Client: How does a nanobody grip a helical surface where alanines and leucines offer no polar side-chain groups, while the charged residues among them are costly to remove from water? My target is a putative MarR family transcriptional regulator from Actinomycetes.

Target sequence: MEPDLRLDSQVCFALYSAARAAQSAYRPLLAELDLTYPQWLVLLALWEEDGLTVGALGERLHLDSGTLSPLLRRMETRGVLTRQRAETDARTVTLHLTPEGRDLRGRAGDVQRCLVPLVDLDADEAATLRDLAHRLVASTERRTLTGRNGESE

Starting nanobody: EVQLVESGGGLVQPGGSLRLSCAASGFTDPILEMSWVRQAPGKGLEWIGRIGFLGTTKYNPSLKSLVTISRDNSKNTLYLQMNSLRAEDTATYYCATLTLTGGFRYREYWGQGTTVTVSS

Folding the sequences together gives this model.
């Protein structure tokens, strides 16, 4: 059976396109809040659980420290969060919303109200898509760790 | 059917004020941005300003002190308040919207315009 090399058959291209389209939809709304999409994700995580460690945030967002550190520095300079060293472990840094960062949550509801009607998927379809995407991410991370462990050290 | 209907135009004396409205109907998708643009007789289009879904405004710097844009999301209505009108403000005033449709595509819609004449 011949491999299917048609562009419209490529699952990875579909995921790439969907992610870009979603971020493009967010961009004009987040610009009104002076936020980028990665900054928005950090806020979503902290609105759910304030005081996360940088490590825990990185695991939640699938971002390494090299990507996170400049992002968090810009957010701290903007005044929406602070970074604090843990009292019992100076190597551990925790993240805390400022009053401005907390207040943005009230306006964030409007962002979702604007974008939710544009998703042409019912609740079950959206949940299925989300779960399949999470499974792909998890399998990729497992293969990377397995390959790294199998390499000569 | 998507419609943008401008109103409130007419004849006004120099130094006067005028409030234009743009009623948006038939939109099933959120309107991300609403704008005012004008065209004086024999001239090109001149951007006046815009207002985002969250209420953030941006204005043409040369007009900023003379105009105020607002929107009422519950009525899908855009407003333009103009003050200290002069003869050079005589123009057709257009409402334009930017929407995000299913599949996350941008669509731009324009009204037919309302004419403002500033004359003694």
């Amino acid at each position: 059976m011949e491999p299917d090399l048609r562009l419209d058959s490529q699952v990875c291209f579909a995921l790439y396109s969907a992610a870009r389209a979603a971020q493009s939809a967010y961009r004009p709304l987040l610009a009104e809040l002076d936020l980028t999409y990665p900054q928005w994700l950090v806020l979503l995580a902290l609105w759910e659980e304030d005081g996360l460690t940088v490590g825990a945030l990185g695991e939640r967002l699938h971002l390494d420290s090299g990507t996170l550190s400049p992002l968090l520095r810009r957010m701290e300079t903007r005044g929406v969060l602070t970074r604090q060293r843990a009292e019992t472990d100076a190597r551990t840094v925790t993240l805390h919303l400022t009053p401005e960062g907390r207040d943005l949550r009230g306006r964030a509801g409007d962002v979702q109200r604007c974008l939710v009607p544009l998703v042409d998927l019912d609740a079950d379809e959206a949940a299925t898509l989300r779960d399949l995407a999470h499974r792909l991410v998890a399998s990729t991370e497992r293969r990377t760790l397995t390959g790294r462990n199998g390499e000569s050290e | 059917e998507v419609q943008l209907v401008e109103s409130g135009g007419g004849l006004v004396q120099p130094g006067g004020s005028l409030r234009l409205s743009c009623a948006a109907s038939g939109f099933t998708d959120p309107i991300l941005e609403m704008s005012w643009v004008r065209q004086a007789p024999g001239k090109g289009l001149e951007w006046i300003g815009r207002i985002g879904f969250l209420g953030t405004t941006k204005y043409n710097p040369s007009l900023k002190s003379l105009v105020t844009i607002s929107r009422d999301n519950s009525k899908n209505t855009l407003y333009l308040q103009m003050n200290s009108l002069r003869a050079e403000d005589t123009a057709t005033y257009y409402c334009a919207t930017l929407t995000l449709t299913g599949g996350f595509r941008y669509r731009e819609y324009w009204g037919q315009g309302t004419t403002v004449t500033v004359s003694s």

Consultant: Every structure and binding effect here comes from computation, not experiment. Numbering runs sequentially along each chain, with no antibody scheme. The starting binder's CDR1 meets target Leu29, Cys114, Pro117 and Leu118, its CDR2 gathers around target Glu32, and its CDR3 covers target Ala21, Ala25 and Leu118.

Client: What does Gly52→Ala do in the binder's CDR2?

Consultant: The glycine only grazes target Glu32. Predicted binding is reduced, so the start remains the best design so far. No reliable bound arrangement emerges, but even a methyl group may crowd the loop that hydrogen-bonds to Glu32.

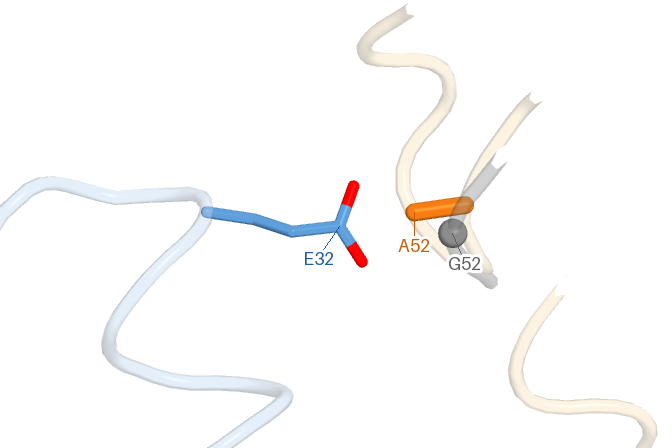
Gly52→Ala near target Glu32, with the old side chain gray, the new one orange and target residues blue. Dashes in these pictures mark polar contacts in a single prediction; the discussion ignores those that don't recur across predictions.

Client: And Phe104→Leu in CDR3?

Consultant: The ring rests against target Ala21, Ala25 and Leu118. Predicted binding is essentially unchanged, and the mutation is not kept. Leucine retains only Ala21, and binder Asp29 leaves target Leu118, suggesting that the lost contacts are dispensable here.

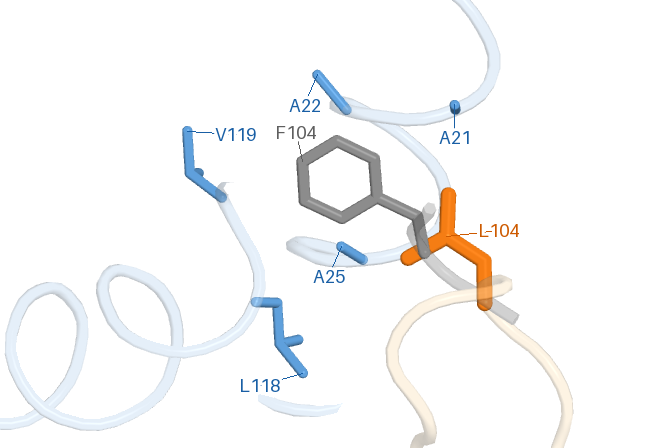
Phe104→Leu with target Ala21, Ala25 and Leu118.

Client: What about Leu100→Arg?

Consultant: This CDR3 leucine touches target Ala25 and Leu118. The predicted effect is neutral, so leucine stays. Arginine keeps Leu118, while binder Phe104 loses both of those target residues. Arginine's hydrocarbon stem may partly stand in for leucine.

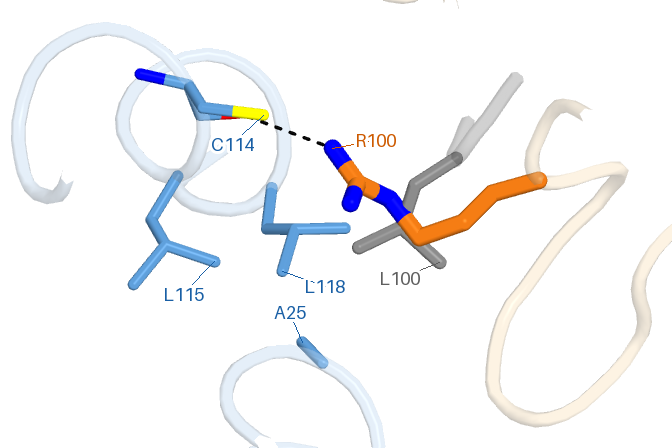
Leu100→Arg with target Ala25 and Leu118.

Client: How does Gly52→Lys fare?

Consultant: This again replaces the glycine at the fringe of target Glu32. The modelled interface deteriorates sharply, and glycine stays. The binder has no dependable placement. With alanine also unfavorable, space or backbone geometry probably matters more than a charge complementary to Glu32.

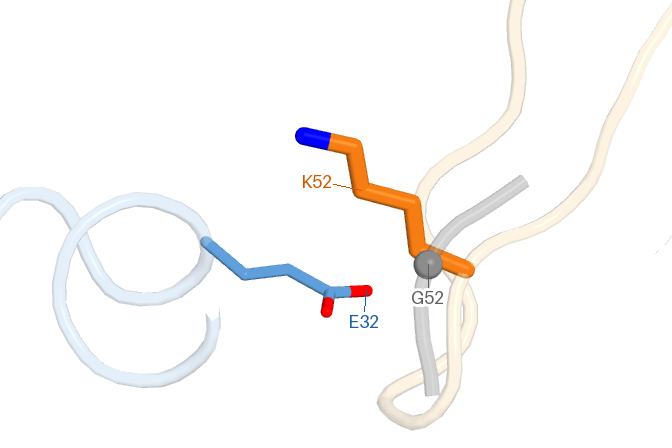
Gly52→Lys near target Glu32.

Client: What happens with Leu32→Trp in CDR1?

Consultant: Binder Leu32 sits against target Leu29. The variant is expected to be a much weaker binder and is dropped. Its binding position is uncertain, though the indole may be too bulky for the space leucine fills.

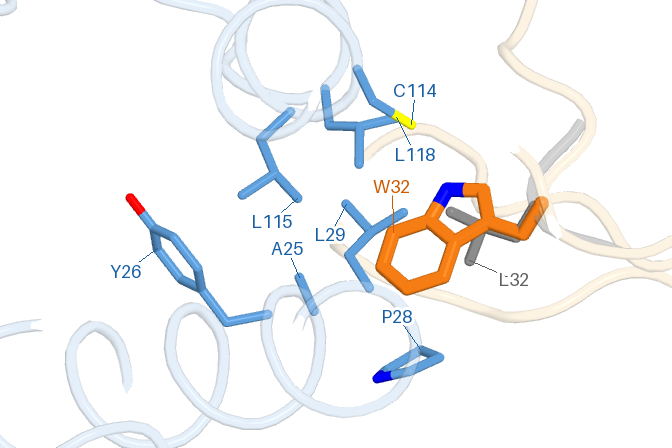
Leu32→Trp with target Pro28, Leu29 and Cys114.

Client: And Gly102→Arg in CDR3?

Consultant: The glycine hardly reaches target Leu118. Predicted binding is improved, making this the best design so far. Arginine lies against target Leu118 and Asp120 and forms a salt bridge with the aspartate. Binder Gly103 gains a backbone-to-backbone hydrogen bond with Leu118, and binder Phe104 reaches target Val119, although binder Asp29 loses Leu118. Both charge pairing and a better-seated loop plausibly contribute.

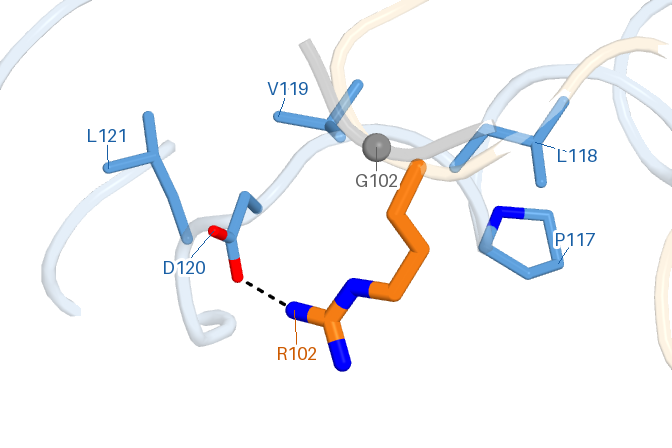
Gly102→Arg with target Leu118, Val119 and Asp120.

Client: With Arg102 in place, what does the binder's Glu33→Tyr do?

Consultant: That CDR1 glutamate has no steady partner on the target. The predicted effect is positive, and the mutation is carried forward. Tyrosine leans on target Pro28 and hydrogen-bonds to its backbone, and binder Tyr106 also comes against Pro28. Aromatic rings pair well with proline, which likely helps turn an idle position into a useful one.

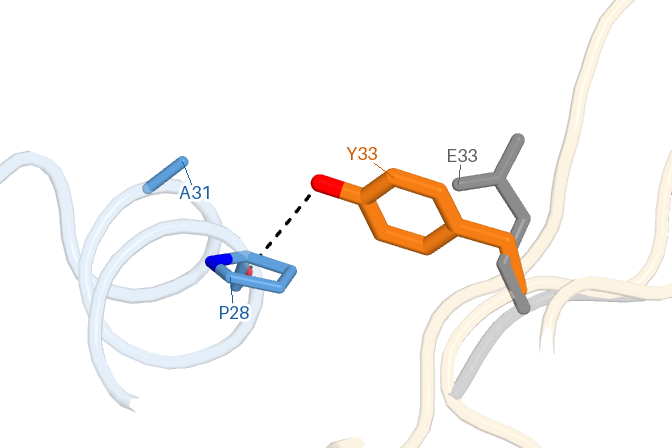
Glu33→Tyr with target Pro28 and Ala31.

Client: What about Thr56→Ser in CDR2?

Consultant: Threonine touches target Glu32 and hydrogen-bonds to it through backbone and side chain. Predicted binding is about the same, so threonine stays. Serine preserves these interactions, suggesting that the methyl group adds little.

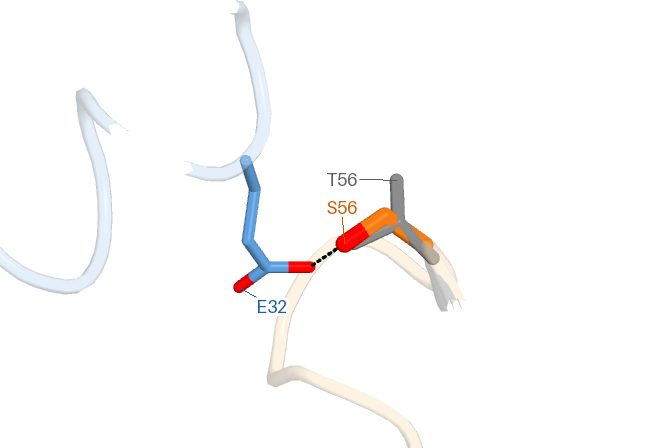
Thr56→Ser beside target Glu32.

Client: How does Leu100→Tyr + Arg102→Thr compare?

Consultant: The leucine covers target Ala25 and Leu118, while the arginine touches Leu118 and pairs with target Asp120. Together the mutations are expected to hurt, and neither is kept. Tyrosine holds leucine's contacts and adds a hydrogen bond to the Ala25 backbone, but threonine finds no steady partner, and binder Phe104 loses target Val119. Losing arginine's interactions is a plausible cause, though the two effects cannot be separated.

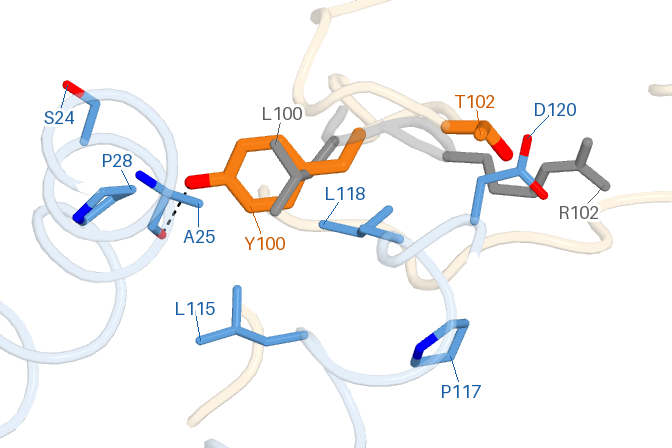
Leu100→Tyr + Arg102→Thr with target Ala25, Leu118 and Asp120.

Client: And Pro30→Tyr in CDR1?

Consultant: At this stage the proline rests on target Cys114 and Leu118. Predicted binding is greatly reduced, so proline stays. Tyrosine keeps Cys114 but trades Leu118 for target Leu29. Binder Arg102 also loses its packing against target Asp120, as does binder Tyr106 against target Pro28. Replacing a compact, rigid residue with a large one may shift how the whole binder sits.

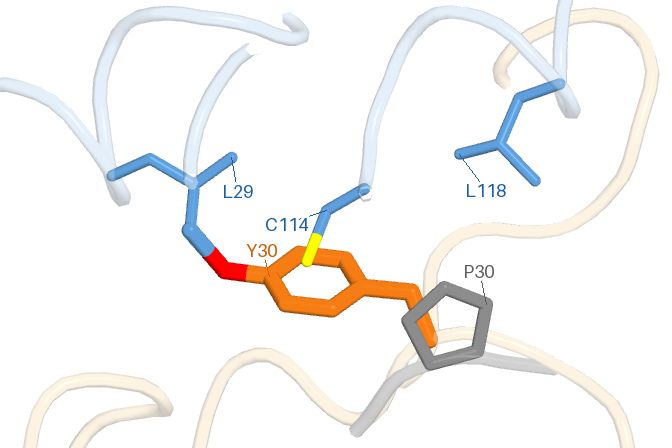
Pro30→Tyr with target Leu29, Cys114 and Leu118.

Client: What does Leu54→Trp do in CDR2?

Consultant: The leucine nestles among target Leu29, Glu32, Leu33 and Asp110, and its backbone hydrogen-bonds to Glu32 and target Arg107. The predicted effect is neutral, and leucine is retained. Tryptophan adds packing against target Arg107 and Val111 and a hydrogen bond to Asp110, but loses the backbone bond to Arg107. There seems to be room for bulk, without a net reward for it.

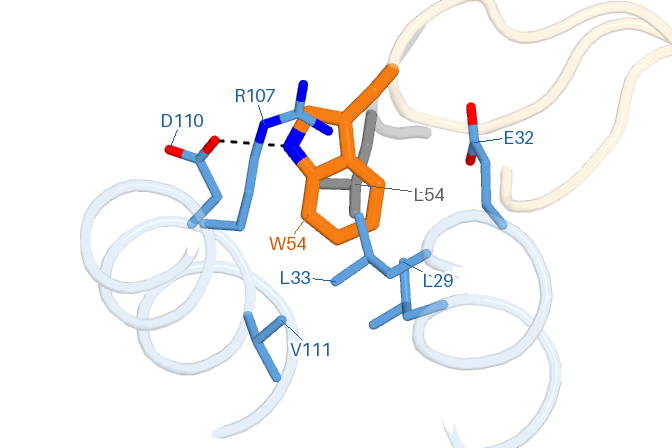
Leu54→Trp with target Leu33, Arg107, Asp110 and Val111.

Client: What about Thr101→Glu?

Consultant: This CDR3 threonine only brushes target Leu118. Predicted binding is effectively unchanged, and the mutation is set aside. Glutamate is just as peripheral, so its charge probably stays in water.

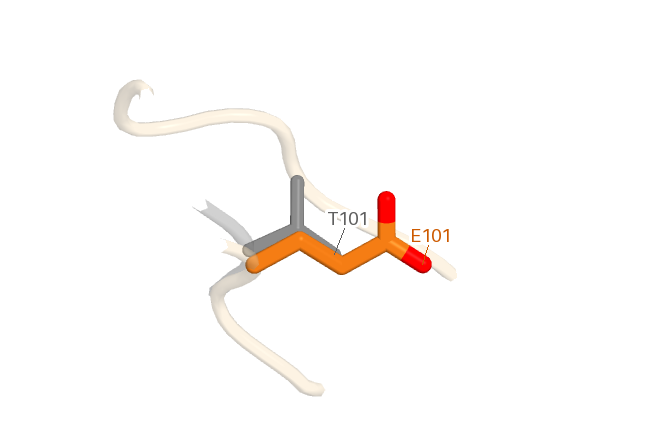
Thr101→Glu, with no target residue close enough to be drawn.

Client: And Leu54→Lys?

Consultant: This replaces the leucine lying against target Leu29 and Leu33, beside the acidic Glu32 and Asp110. The predicted effect is strongly negative, so leucine stays. No trustworthy bound structure results. Burying a charge against the target's leucines may cost more than the nearby acids repay.

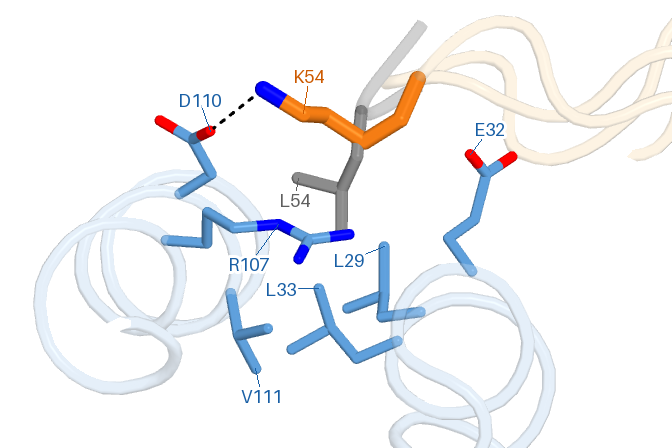
Leu54→Lys with target Leu29, Glu32, Leu33 and Asp110.

Client: How does Leu54→His fare?

Consultant: The starting point is the same leucine, with the same neighbors. The modelled interface deteriorates greatly, and the variant is dropped. Histidine hydrogen-bonds to the backbone of target Leu29 and touches target Glu32, Leu33 and Arg107. However, packing against Leu29 and target Asp110 disappears, along with the backbone bond to Arg107, and binder Tyr106 leaves target Pro28. Taken with tryptophan and lysine, this suggests that the position needs ample nonpolar surface.

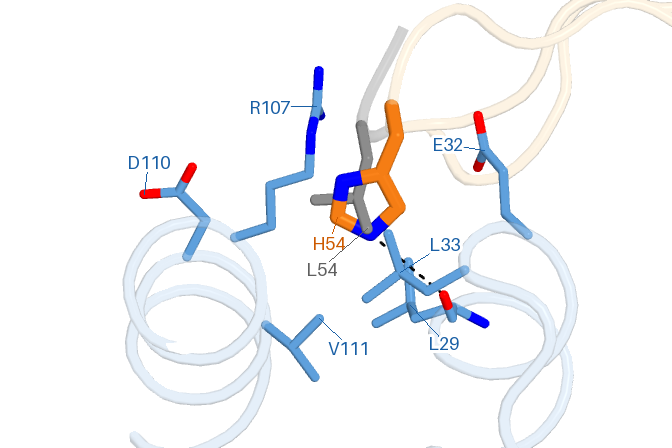
Leu54→His with target Leu29, Glu32, Leu33 and Arg107.

Client: What happens with Arg102→Trp + Phe104→Ser?

Consultant: The arginine engages target Leu118 and Asp120, and the phenylalanine covers target Ala25, Leu118 and Val119. Predicted binding is roughly unchanged, so neither mutation is adopted. Tryptophan spreads over target Ala21, Ala22, Leu118 and Val119, while serine merely skims target Ser24. The salt bridge goes, as do binder Gly103's bond to Leu118 and binder Tyr106's contacts with Ser24 and target Pro28. Binder Thr56 gains a bond to the backbone of target Glu32. Tryptophan's nonpolar coverage may offset the losses.

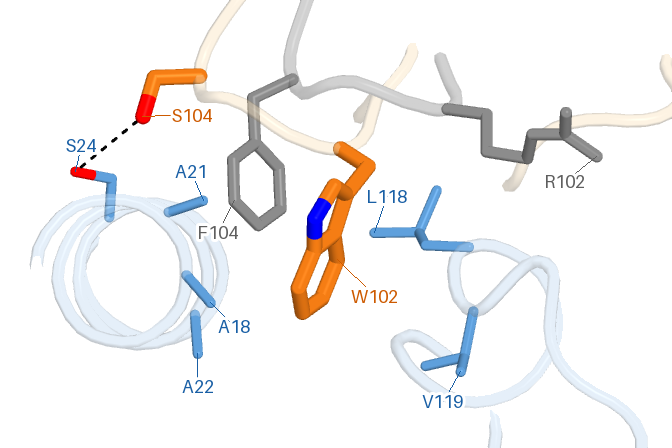
Arg102→Trp + Phe104→Ser with target Ala21, Ala22, Ser24, Leu118 and Val119, the old binder laid onto the new pose.

Client: And Tyr33→Met + Arg102→His?

Consultant: The tyrosine holds target Pro28, and the arginine touches target Leu118 and pairs with Asp120. This variant is expected to be a weaker binder and is not kept. Methionine makes no lasting contact. Histidine still touches Leu118 and Asp120, and hydrogen-bonds to Asp120 and the backbone of target Pro117, but forms no salt bridge. Binder Thr56 again gains a bond to the backbone of target Glu32. Losing tyrosine's contacts, the charge pair or both could be responsible.

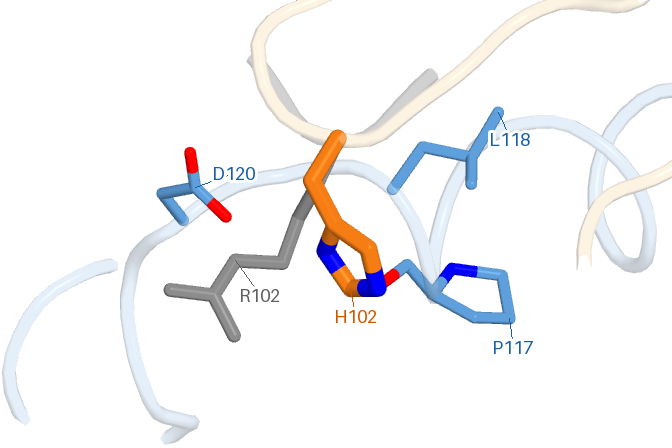
Arg102→His with target Pro117, Leu118 and Asp120.

Client: What about Phe104→Leu + Tyr106→Phe in CDR3?

Consultant: Phe104 covers target Ala25, Leu118 and Val119, while Tyr106 touches target Pro28 and hydrogen-bonds to the backbone of target Ser24. The modelled interface improves, and both mutations are kept. Leu104 retains the same partners, and Phe106 rests against Ser24 and Pro28 without the hydrogen bond. The contacts do not clearly explain the gain, though shedding a hydroxyl may make burial easier. Phe104→Leu alone is neutral in the starting design, but the surroundings now differ, so the credit belongs to the pair.

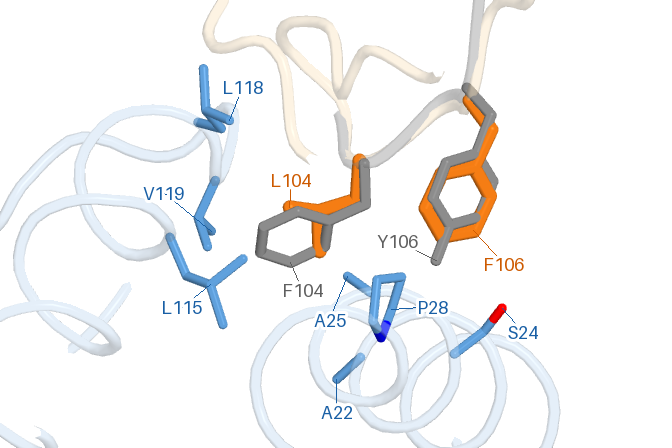
Phe104→Leu + Tyr106→Phe with target Ser24, Ala25, Pro28, Leu118 and Val119.

Client: Which design is best overall?

Consultant: The one carrying Glu33→Tyr + Gly102→Arg + Phe104→Leu + Tyr106→Phe. It is expected to be a much stronger binder than the start, and its interface is modelled with confidence.

Final sequence: EVQLVESGGGLVQPGGSLRLSCAASGFTDPILYMSWVRQAPGKGLEWIGRIGFLGTTKYNPSLKSLVTISRDNSKNTLYLQMNSLRAEDTATYYCATLTLTRGLRFREYWGQGTTVTVSS

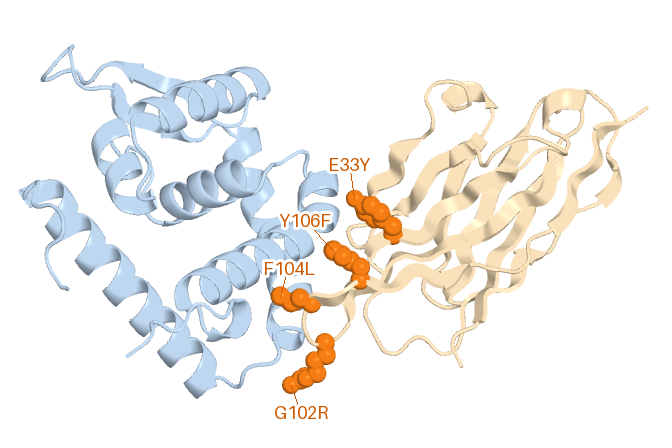
The whole final complex, with the target pale blue, the binder pale orange and side chains that differ from the start as orange spheres.

Client: So what does this target want from a binder?

Consultant: The predictions favor well-fitted nonpolar side chains over its helices, with polar anchors at target Glu32 and Asp120. In CDR1, that means compact Pro30 against target Cys114 and Leu118, Leu32 against target Pro28 and Leu29, and aromatic Tyr33 on Pro28. In CDR2, the backbone from Phe53 to Thr56 hydrogen-bonds to target Glu32, with glycine preferred at binder position 52 and leucine or tryptophan at 54.

In CDR3, they favor Leu100 and Leu104 over target Ala25 and Leu118, Phe106 on target Ser24 and Pro28, and the Gly103 backbone bonded to Leu118. Binder Arg102 pairs with target Asp120, although tryptophan there does about as well when combined with Ser104. Binder positions 56, 100 and 101 each tolerate a substitution.

The predictions argue against adding a side chain at binder position 52, large aromatics at 30 or 32, and lysine or histidine at 54. A nearby acid is not reason enough to introduce a positive charge, which appears to need room and a partner within reach.